The target is a protein from an unclassified Caudoviricetes virus, annotated as a PC4 and SFRS1-interacting protein binding, transcriptional co-activator domain. The sequence may be one domain of a larger protein.

Target sequence: MGGRGGAGGGAGTGGGFKLPTLSGSEKQVSWAKDILTHPYDIMGSWAKSFERQADAFDKGGKGYGAAERQTADAYKAAQKRYAQEVKSLGKMFPSGMKASQVIDMKPRISDMANYIIKDEYKKRKINPLNAQKV

The starting design is a 67-residue minibinder: QDLIEELRKVEDEEELEEAIDEIARRLNSSKAQKFLRMVREALKSRRGSPYFLIIALMMFLQQVQSQ

Co-folded model of the target and the binder:
């Protein structure tokens, strides 16, 4: 069951969501894509990690992994919401976004991702101070 | 007078509303008015984080300045 080759994915090719149109040099565009994609990818990784922990605890008894499952659900929701906000940002700039601007906005993009995670924690009554940081 | 730097300092919704009003006073073009309407609608509907709107405003101002 292992070893199935997936589509080739290099670093920064987020996979699961559509990036806005970016303009600039090839290097700037690649860097901006990485900046936009990283929060999506890391939230996905955290969601899967907590889900595996929840599944493992549930094998020991019904509901034993409930806290981990709620945390996994928070990251899944945050990932979807982050993708929607990136899509909305792209729609506000139909002629495209400059890669140099995205690079300059890296700290604010991190702030956006962290805000979304903390908000999804709060909705689930998980202490937002325990949120992983992007 | 650097509106972009003022946006870097915005920390809450009230400050964001004030920044939007200041931008609206300084930029009277139909393009700017349309963009700010989208921002205000997103803020009022509570769609998206405040950081999403701050990023959008900063990018818009940078693009306007580069023309």
């Amino acid at each position: 069951m292992g070893g199935r080759g997936g589509a080739g994915g290099g670093a920064g090719t987020g996979g699961g969501f559509k990036l806005p149109t970016l303009s600039g040099s090839e290097k700037q565009v690649s860097w901006a894509k990485d900046i936009l994609t990283h929060p999506y990818d890391i939230m996905g990784s955290w969601a899967k990690s907590f889900e595996r922990q929840a599944d493992a605890f549930d094998k020991g008894g019904k509901g034993y992994g409930a806290a981990e499952r709620q945390t996994a659900d928070a990251y899944k929701a945050a990932q979807k919401r982050y993708a929607q906000e990136v899509k909305s940002l792209g729609k506000m700039f139909p002629s495209g976004m400059k890669a140099s601007q995205v690079i300059d906005m890296k700290p604010r993009i991190s702030d956006m991702a962290n805000y979304i995670i903390k908000d999804e924690y709060k909705k689930r009554k998980i202490n937002p101070l325990n949120a992983q940081k992007v | 007078q650097d509106l972009i730097e003022e946006l870097r300092k915005v920390e809450d919704e009230e400050e964001l509303e004030e920044a939007i009003d200041e931008i609206a006073r300084r930029l009277n073009s139909s393009k700017a008015q349309k963009f700010l309407r989208m921002v205000r609608e997103a803020l009022k509907s509570r769609r998206g984080s405040p950081y999403f709107l701050i990023i959008a405003l900063m990018m818009f101002l940078q693009q306007v300045q580069s023309q």

The site is mostly helical. It holds the target's nonpolar L89, M92, F93, M105, I109 and M112, along with polar side chains such as E85, Q101, D104, R108 and Y115. The binder meets it chiefly with helix 4, joined by helices 1 and 3 and a loop. Below, residues numbered above 80 are the target's, and all others are the binder's. All structures and binding effects here are computed estimates, which only experiments could confirm.

## Candidate 1: position 50

P to L at position 50 is predicted to be neutral. The proline, at the start of helix 4, rests against the target's Y115, whereas leucine finds no lasting partner. That contact appears dispensable, and the starting design remains the running best.

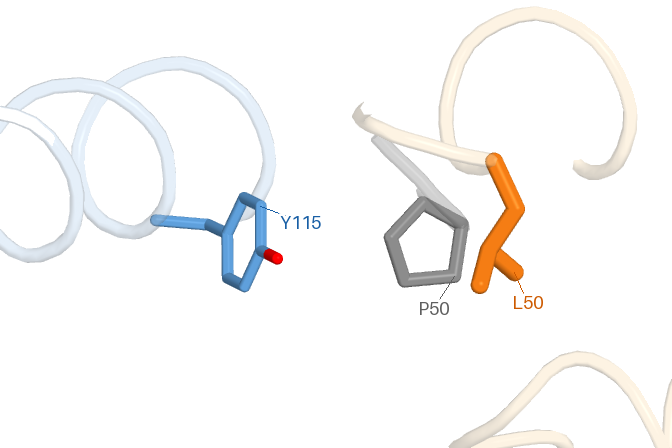
P to L at position 50 near Y115, with the old side chain in gray, the new in orange and target residues in blue. Here and below, any dashes link polar atoms that lie close in one sampled model; the description keeps to bonds found in a majority of the models.

## Candidate 2: position 35

The prediction for F to E at position 35 is strongly deleterious. From helix 3, the phenylalanine lies against the target's M92 and F93. Glutamate engages neither, and the binder's F60 loses F93 too. A carboxylate is probably a poor match for this greasy surface, and it is not kept.

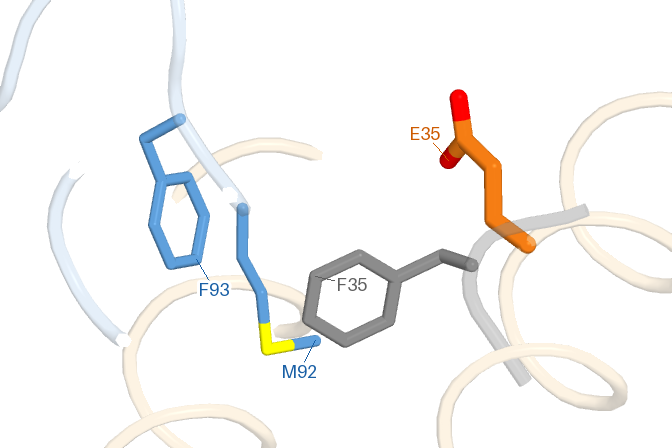
F to E at position 35, with target M92 and F93.

## Candidate 3: positions 38 and 52

Together, M to W at position 38 and F to S at position 52 are predicted to be deleterious. Tryptophan leans on M92, which methionine only grazes. Serine hydrogen-bonds to E85 but gives up the ring's contacts with S88, L89 and M92. Lost nonpolar packing is a plausible cause, though the two effects cannot be separated. Neither replacement is retained.

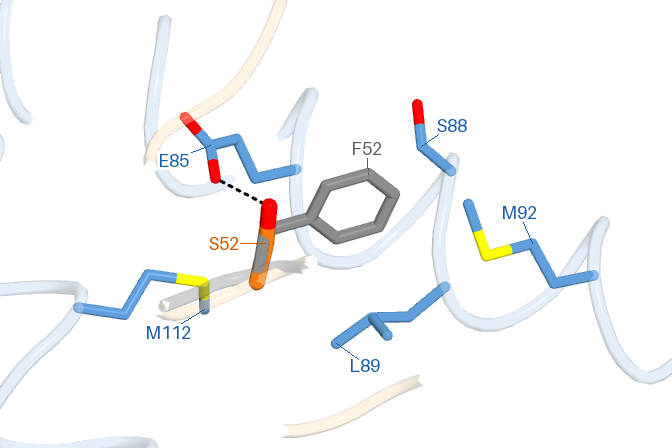
F to S at position 52, with target E85, S88, L89, M92 and M112.

## Candidate 4: position 52

F to L at position 52 is predicted to be beneficial. Leucine keeps L89 and trades S88 and M92 for E85 and M112, while the binder's M38 settles against M92. A smaller, branched side chain seems to fit between the target's helices better than a flat ring. This becomes the running best.

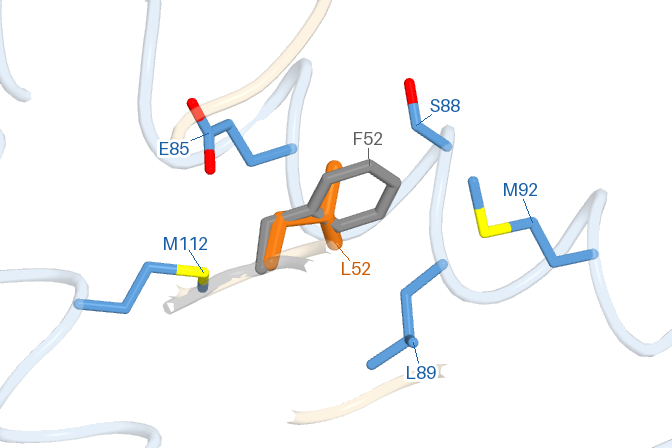
F to L at position 52, with target E85, S88, L89, M92 and M112.

## Candidate 5: positions 52 and 56

Combining L to F at position 52 with A to F at position 56 is predicted to be strongly deleterious. The ring at 52 gains S88 but loses M112. The ring at 56 presses on L89, M92 and F93, which alanine merely brushes, and the binder's F35 loses F93. The added bulk may crowd this patch, so that new contacts displace useful ones. The running best stands.

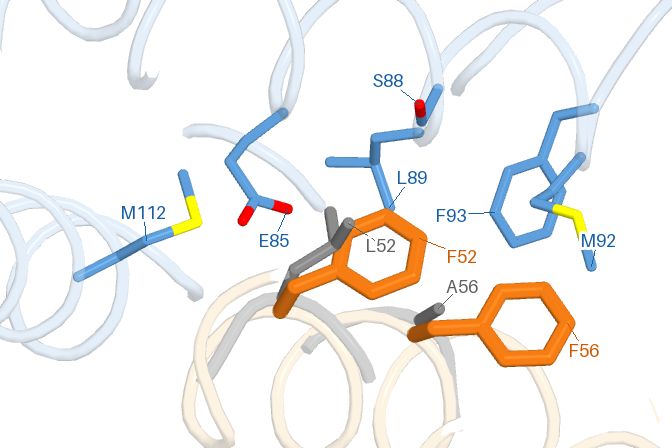
L to F at position 52 and A to F at position 56, with target L89, M92, F93 and M112.

## Candidate 6: positions 35 and 49

F to Y at position 35, paired with S to Y at position 49, gives a strongly deleterious prediction. Tyrosine at 35 only skims M92 and F93, where phenylalanine sits firmly against F93. In the loop, tyrosine at 49 contacts E85, Y115 and I116 but forfeits the serine's side-chain and backbone hydrogen bonds to E85. Either loss could be responsible, and both replacements are dropped.

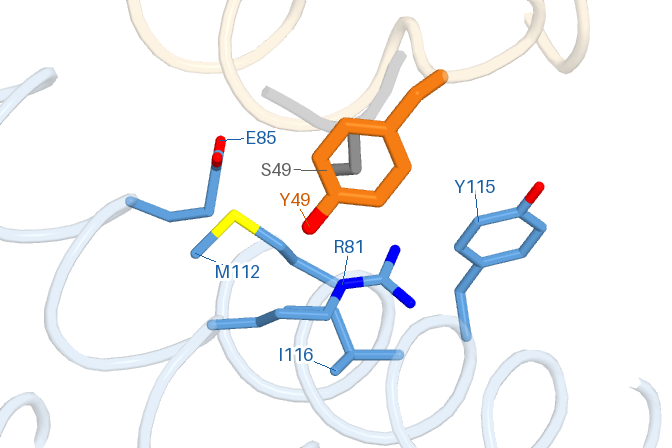
S to Y at position 49, with target E85, Y115 and I116.

## Candidate 7: positions 51 and 59

Y to Q at position 51 and M to I at position 59 are jointly predicted to be beneficial. Glutamine preserves the contacts with D111, M112 and Y115 and adds a hydrogen bond to R108. Isoleucine lets go of L89 and M105 but holds F93, M97 and Q101, including the backbone hydrogen bond to Q101.

The binder's L7, R8 and I54 also pick up interactions with R108. Better accommodation of that arginine may explain the gain, but neither replacement can be credited alone. Both enter the running best.

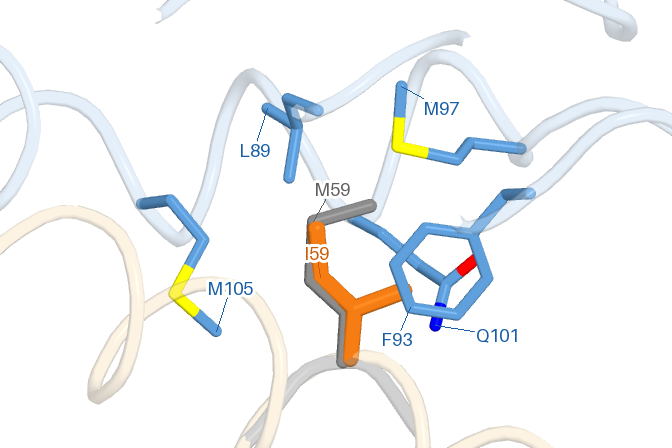
M to I at position 59, with target L89, F93, M97, Q101 and M105.

## Candidate 8: position 7

L to E at position 7 is predicted to be deleterious. The leucine, in helix 1, has a backbone hydrogen bond to R108, while glutamate stays clear of the target. The binder's R8 and Q51 also lose their bonds to R108, although E15 forms a salt bridge with it. Since the lost bond at 7 involves backbone, the effect may be indirect, perhaps a shift of helix 1. Leucine stays.

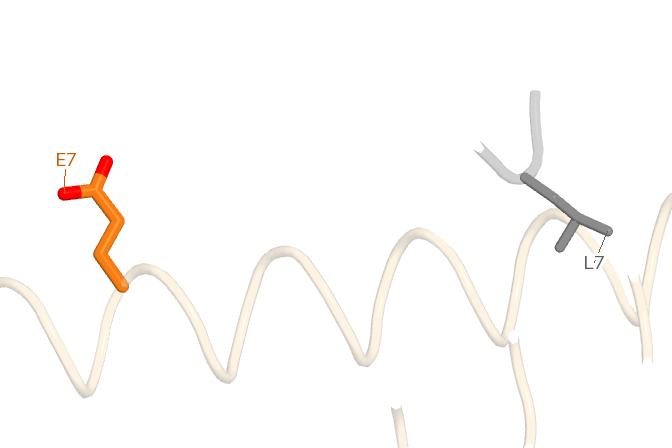
L to E at position 7, with the old binder laid onto the new pose and no target residue near enough to draw.

## Candidate 9: position 8

A neutral effect is predicted for R to N at position 8. Arginine makes a backbone hydrogen bond to the target's R108, and asparagine hydrogen-bonds to the same residue. The positive charge thus seems inessential in this design, and the running best is unchanged.

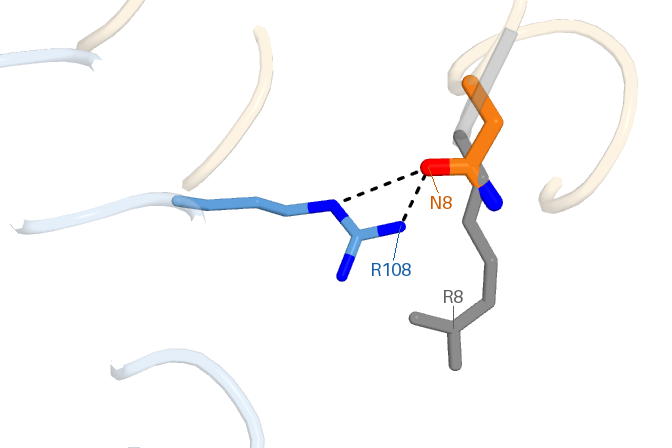
R to N at position 8, with target R108.

## Candidate 10: position 35

On the current running best, F to E at position 35 is predicted to be strongly deleterious. The ring's contact with F93 disappears and glutamate offers nothing in return. With no other contact lost, this points more directly to the value of the aromatic pairing. Phenylalanine stays.

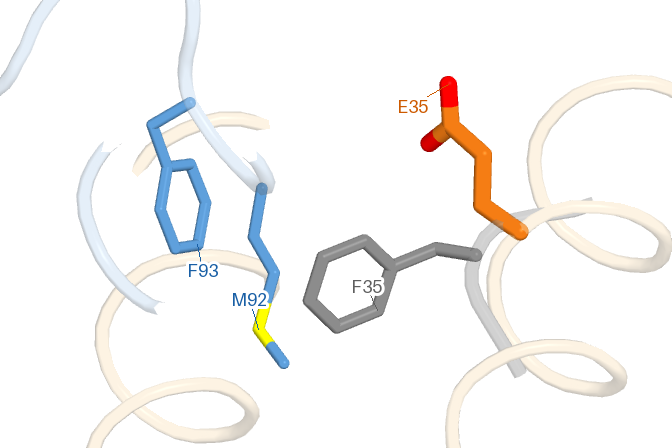
F to E at position 35, with target M92 and F93.

## Candidate 11: positions 52 and 54

L to F at position 52 with I to L at position 54 is predicted to be deleterious. Phenylalanine adds S88 and M92 to the leucine's partners, and position 54 lies against R108 as before. Q51 loses its hydrogen bond to R108, but the contacts otherwise offer little explanation. The pair is set aside.

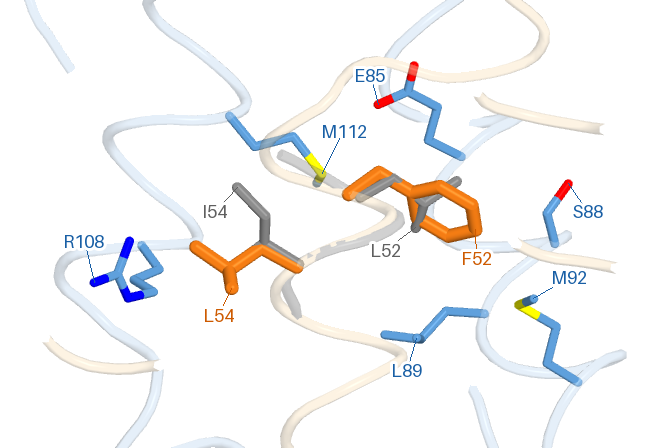
L to F at position 52 and I to L at position 54, with target S88, L89, M92, R108 and M112.

## Candidate 12: positions 7 and 52

For L to Q at position 7 plus L to H at position 52, the predicted effect is strongly deleterious. Glutamine hardly reaches R108, losing the backbone bond. Histidine retains E85 but leaves L89 and M112, and the hydrogen bonds from Q51 to R108 and Q62 to Q101 disappear. A polar ring probably suits the nonpolar patch badly, though position 7 may share the blame. Neither is kept.

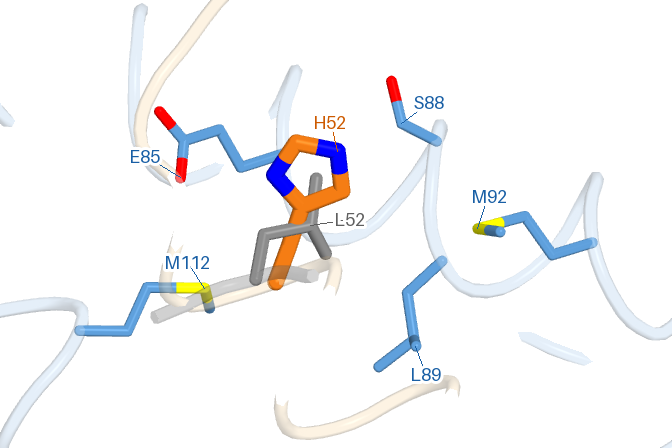
L to H at position 52, with target E85, L89 and M112.

## Candidate 13: position 52

By itself, L to F at position 52 is predicted to be deleterious. The ring keeps E85, L89 and M112 and adds S88 and M92, while the binder's F35, A56 and I59 also gain contacts. Extra contacts therefore do not explain the result. As in candidate 4, shape seems to favor leucine, which stays.

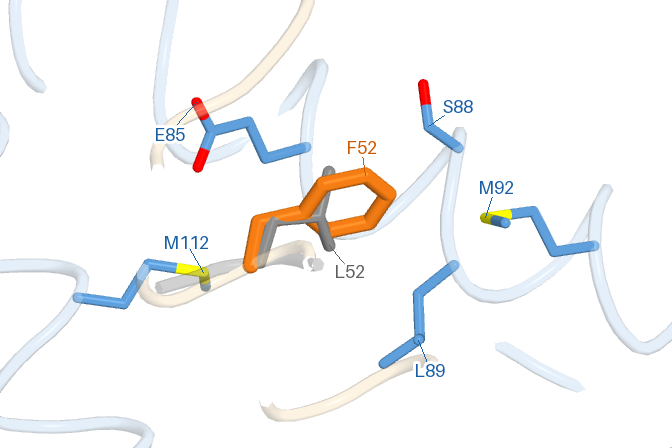
L to F at position 52, with target E85, S88, L89, M92 and M112.

## Candidate 14: position 54

I to Y at position 54 is predicted to be beneficial. Isoleucine simply lies against R108, whereas tyrosine both lies against it and hydrogen-bonds to it, and the binder's I55 gains M105. An aromatic ring with a hydroxyl is a natural partner for arginine, which apparently outweighs the loss of the bonds from L7 and Q51 to R108. Tyrosine joins the running best.

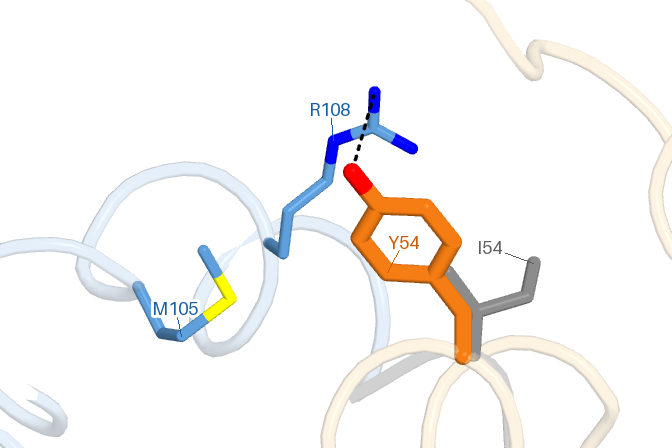
I to Y at position 54, with target M105 and R108.

## Candidate 15: position 34

K to D at position 34 is predicted to be neutral. Neither side chain at this helix 3 position engages the target consistently, which is probably why reversing the charge is tolerated. The running best keeps lysine.

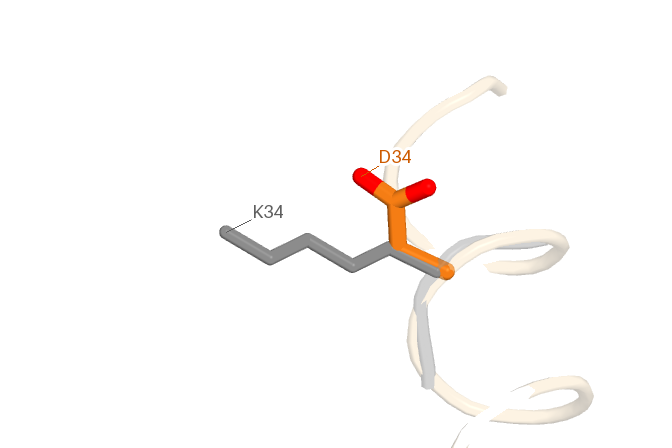
K to D at position 34, with no target residue near enough to draw.

## Candidate 16: positions 8 and 63

Replacing R with D at position 8 and Q with E at position 63 is predicted to be deleterious. Aspartate loses the salt bridge to D104 and the backbone bond to R108. Glutamine at 63 touches F93 and hydrogen-bonds to Q101 and the G96 backbone, while glutamate just grazes Q101.

A carboxylate cannot donate hydrogen bonds as an amide does, and an acid near D104 may be repelled. Either could contribute, and neither replacement is carried forward.

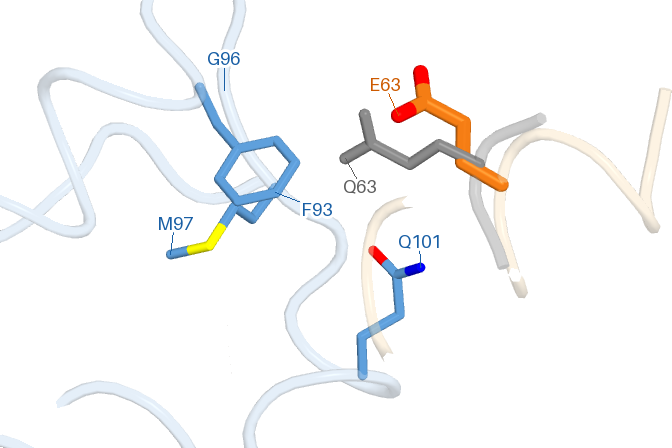
Q to E at position 63, with target F93, G96, M97 and Q101.

## Candidate 17: position 59

The prediction for I to F at position 59 is neutral. Phenylalanine keeps the isoleucine's interactions with F93, M97 and Q101 and extends to L89, V102 and M105. This spot seems to accept nonpolar side chains of different sizes without rewarding extra reach, so isoleucine remains.

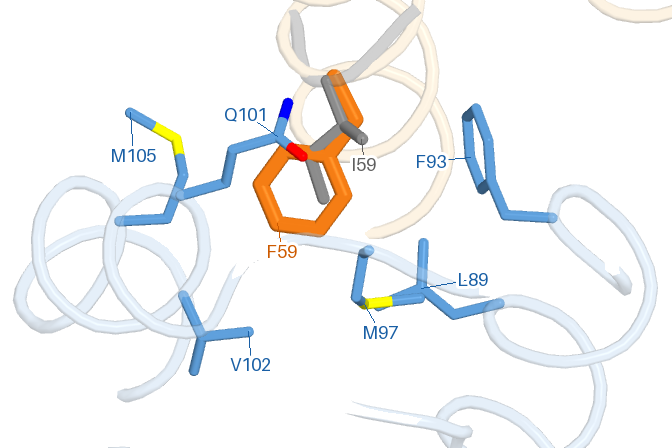
I to F at position 59, with target L89, F93, M97, Q101, V102 and M105.

## Candidate 18: position 35

F to V at position 35 is predicted to be deleterious. Valine loses the contact with F93, and the binder's M38 comes away from M92. Being nonpolar is apparently not enough here, as the side chain also seems to need the ring's reach. The running best is unchanged.

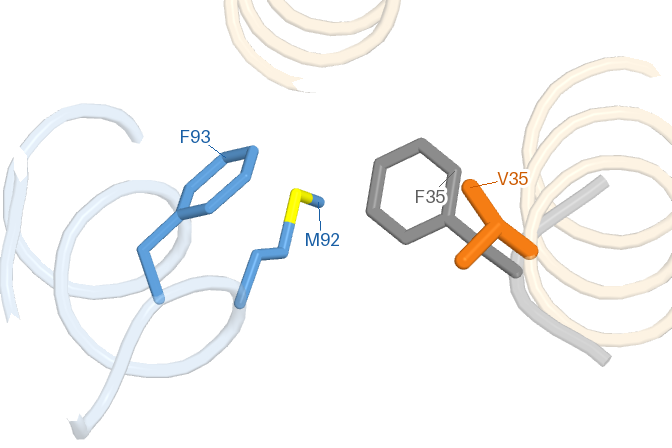
F to V at position 35, with target M92 and F93.

## What this target wants

The best design overall is candidate 14, which carries Q51, L52, Y54 and I59. It is predicted to be a large improvement on the start, with a confidently modelled interface.

Final sequence: QDLIEELRKVEDEEELEEAIDEIARRLNSSKAQKFLRMVREALKSRRGSPQLLYIALMIFLQQVQSQ

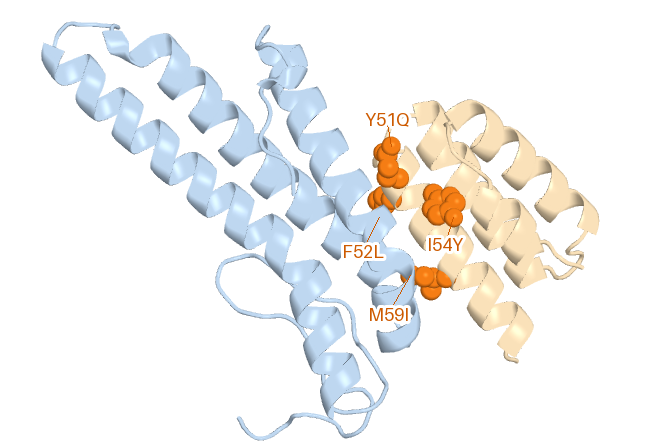
The final complex, with the target in pale blue, the binder in pale orange and side chains that differ from the start as orange spheres.

The predictions favor a nonpolar core on helix 4, with leucine at 52 against the target's L89, M92 and M112, isoleucine at 55 beside L89, M105 and I109, and isoleucine or phenylalanine at 59 against F93 and M97. From helix 3, they favor phenylalanine at 35 against F93.

Around this core, they favor hydrogen-bonding partners, most clearly tyrosine at 54 for R108. The best model also has serine at 49 for E85 and glutamines at 62 and 63 for Q101. Its glutamine at 51, beside D111 and Y115, is supported only together with isoleucine at 59.

The predictions argue against glutamate or valine at 35, glutamate at 7 and phenylalanine at 52. Serine or histidine at 52, tyrosine at 35 or 49, phenylalanine at 56 and acids at 8 or 63 are also suspect, though each appears only in combination. Throughout, side chains that match the local shape and polarity are favored over those that simply touch more of the target.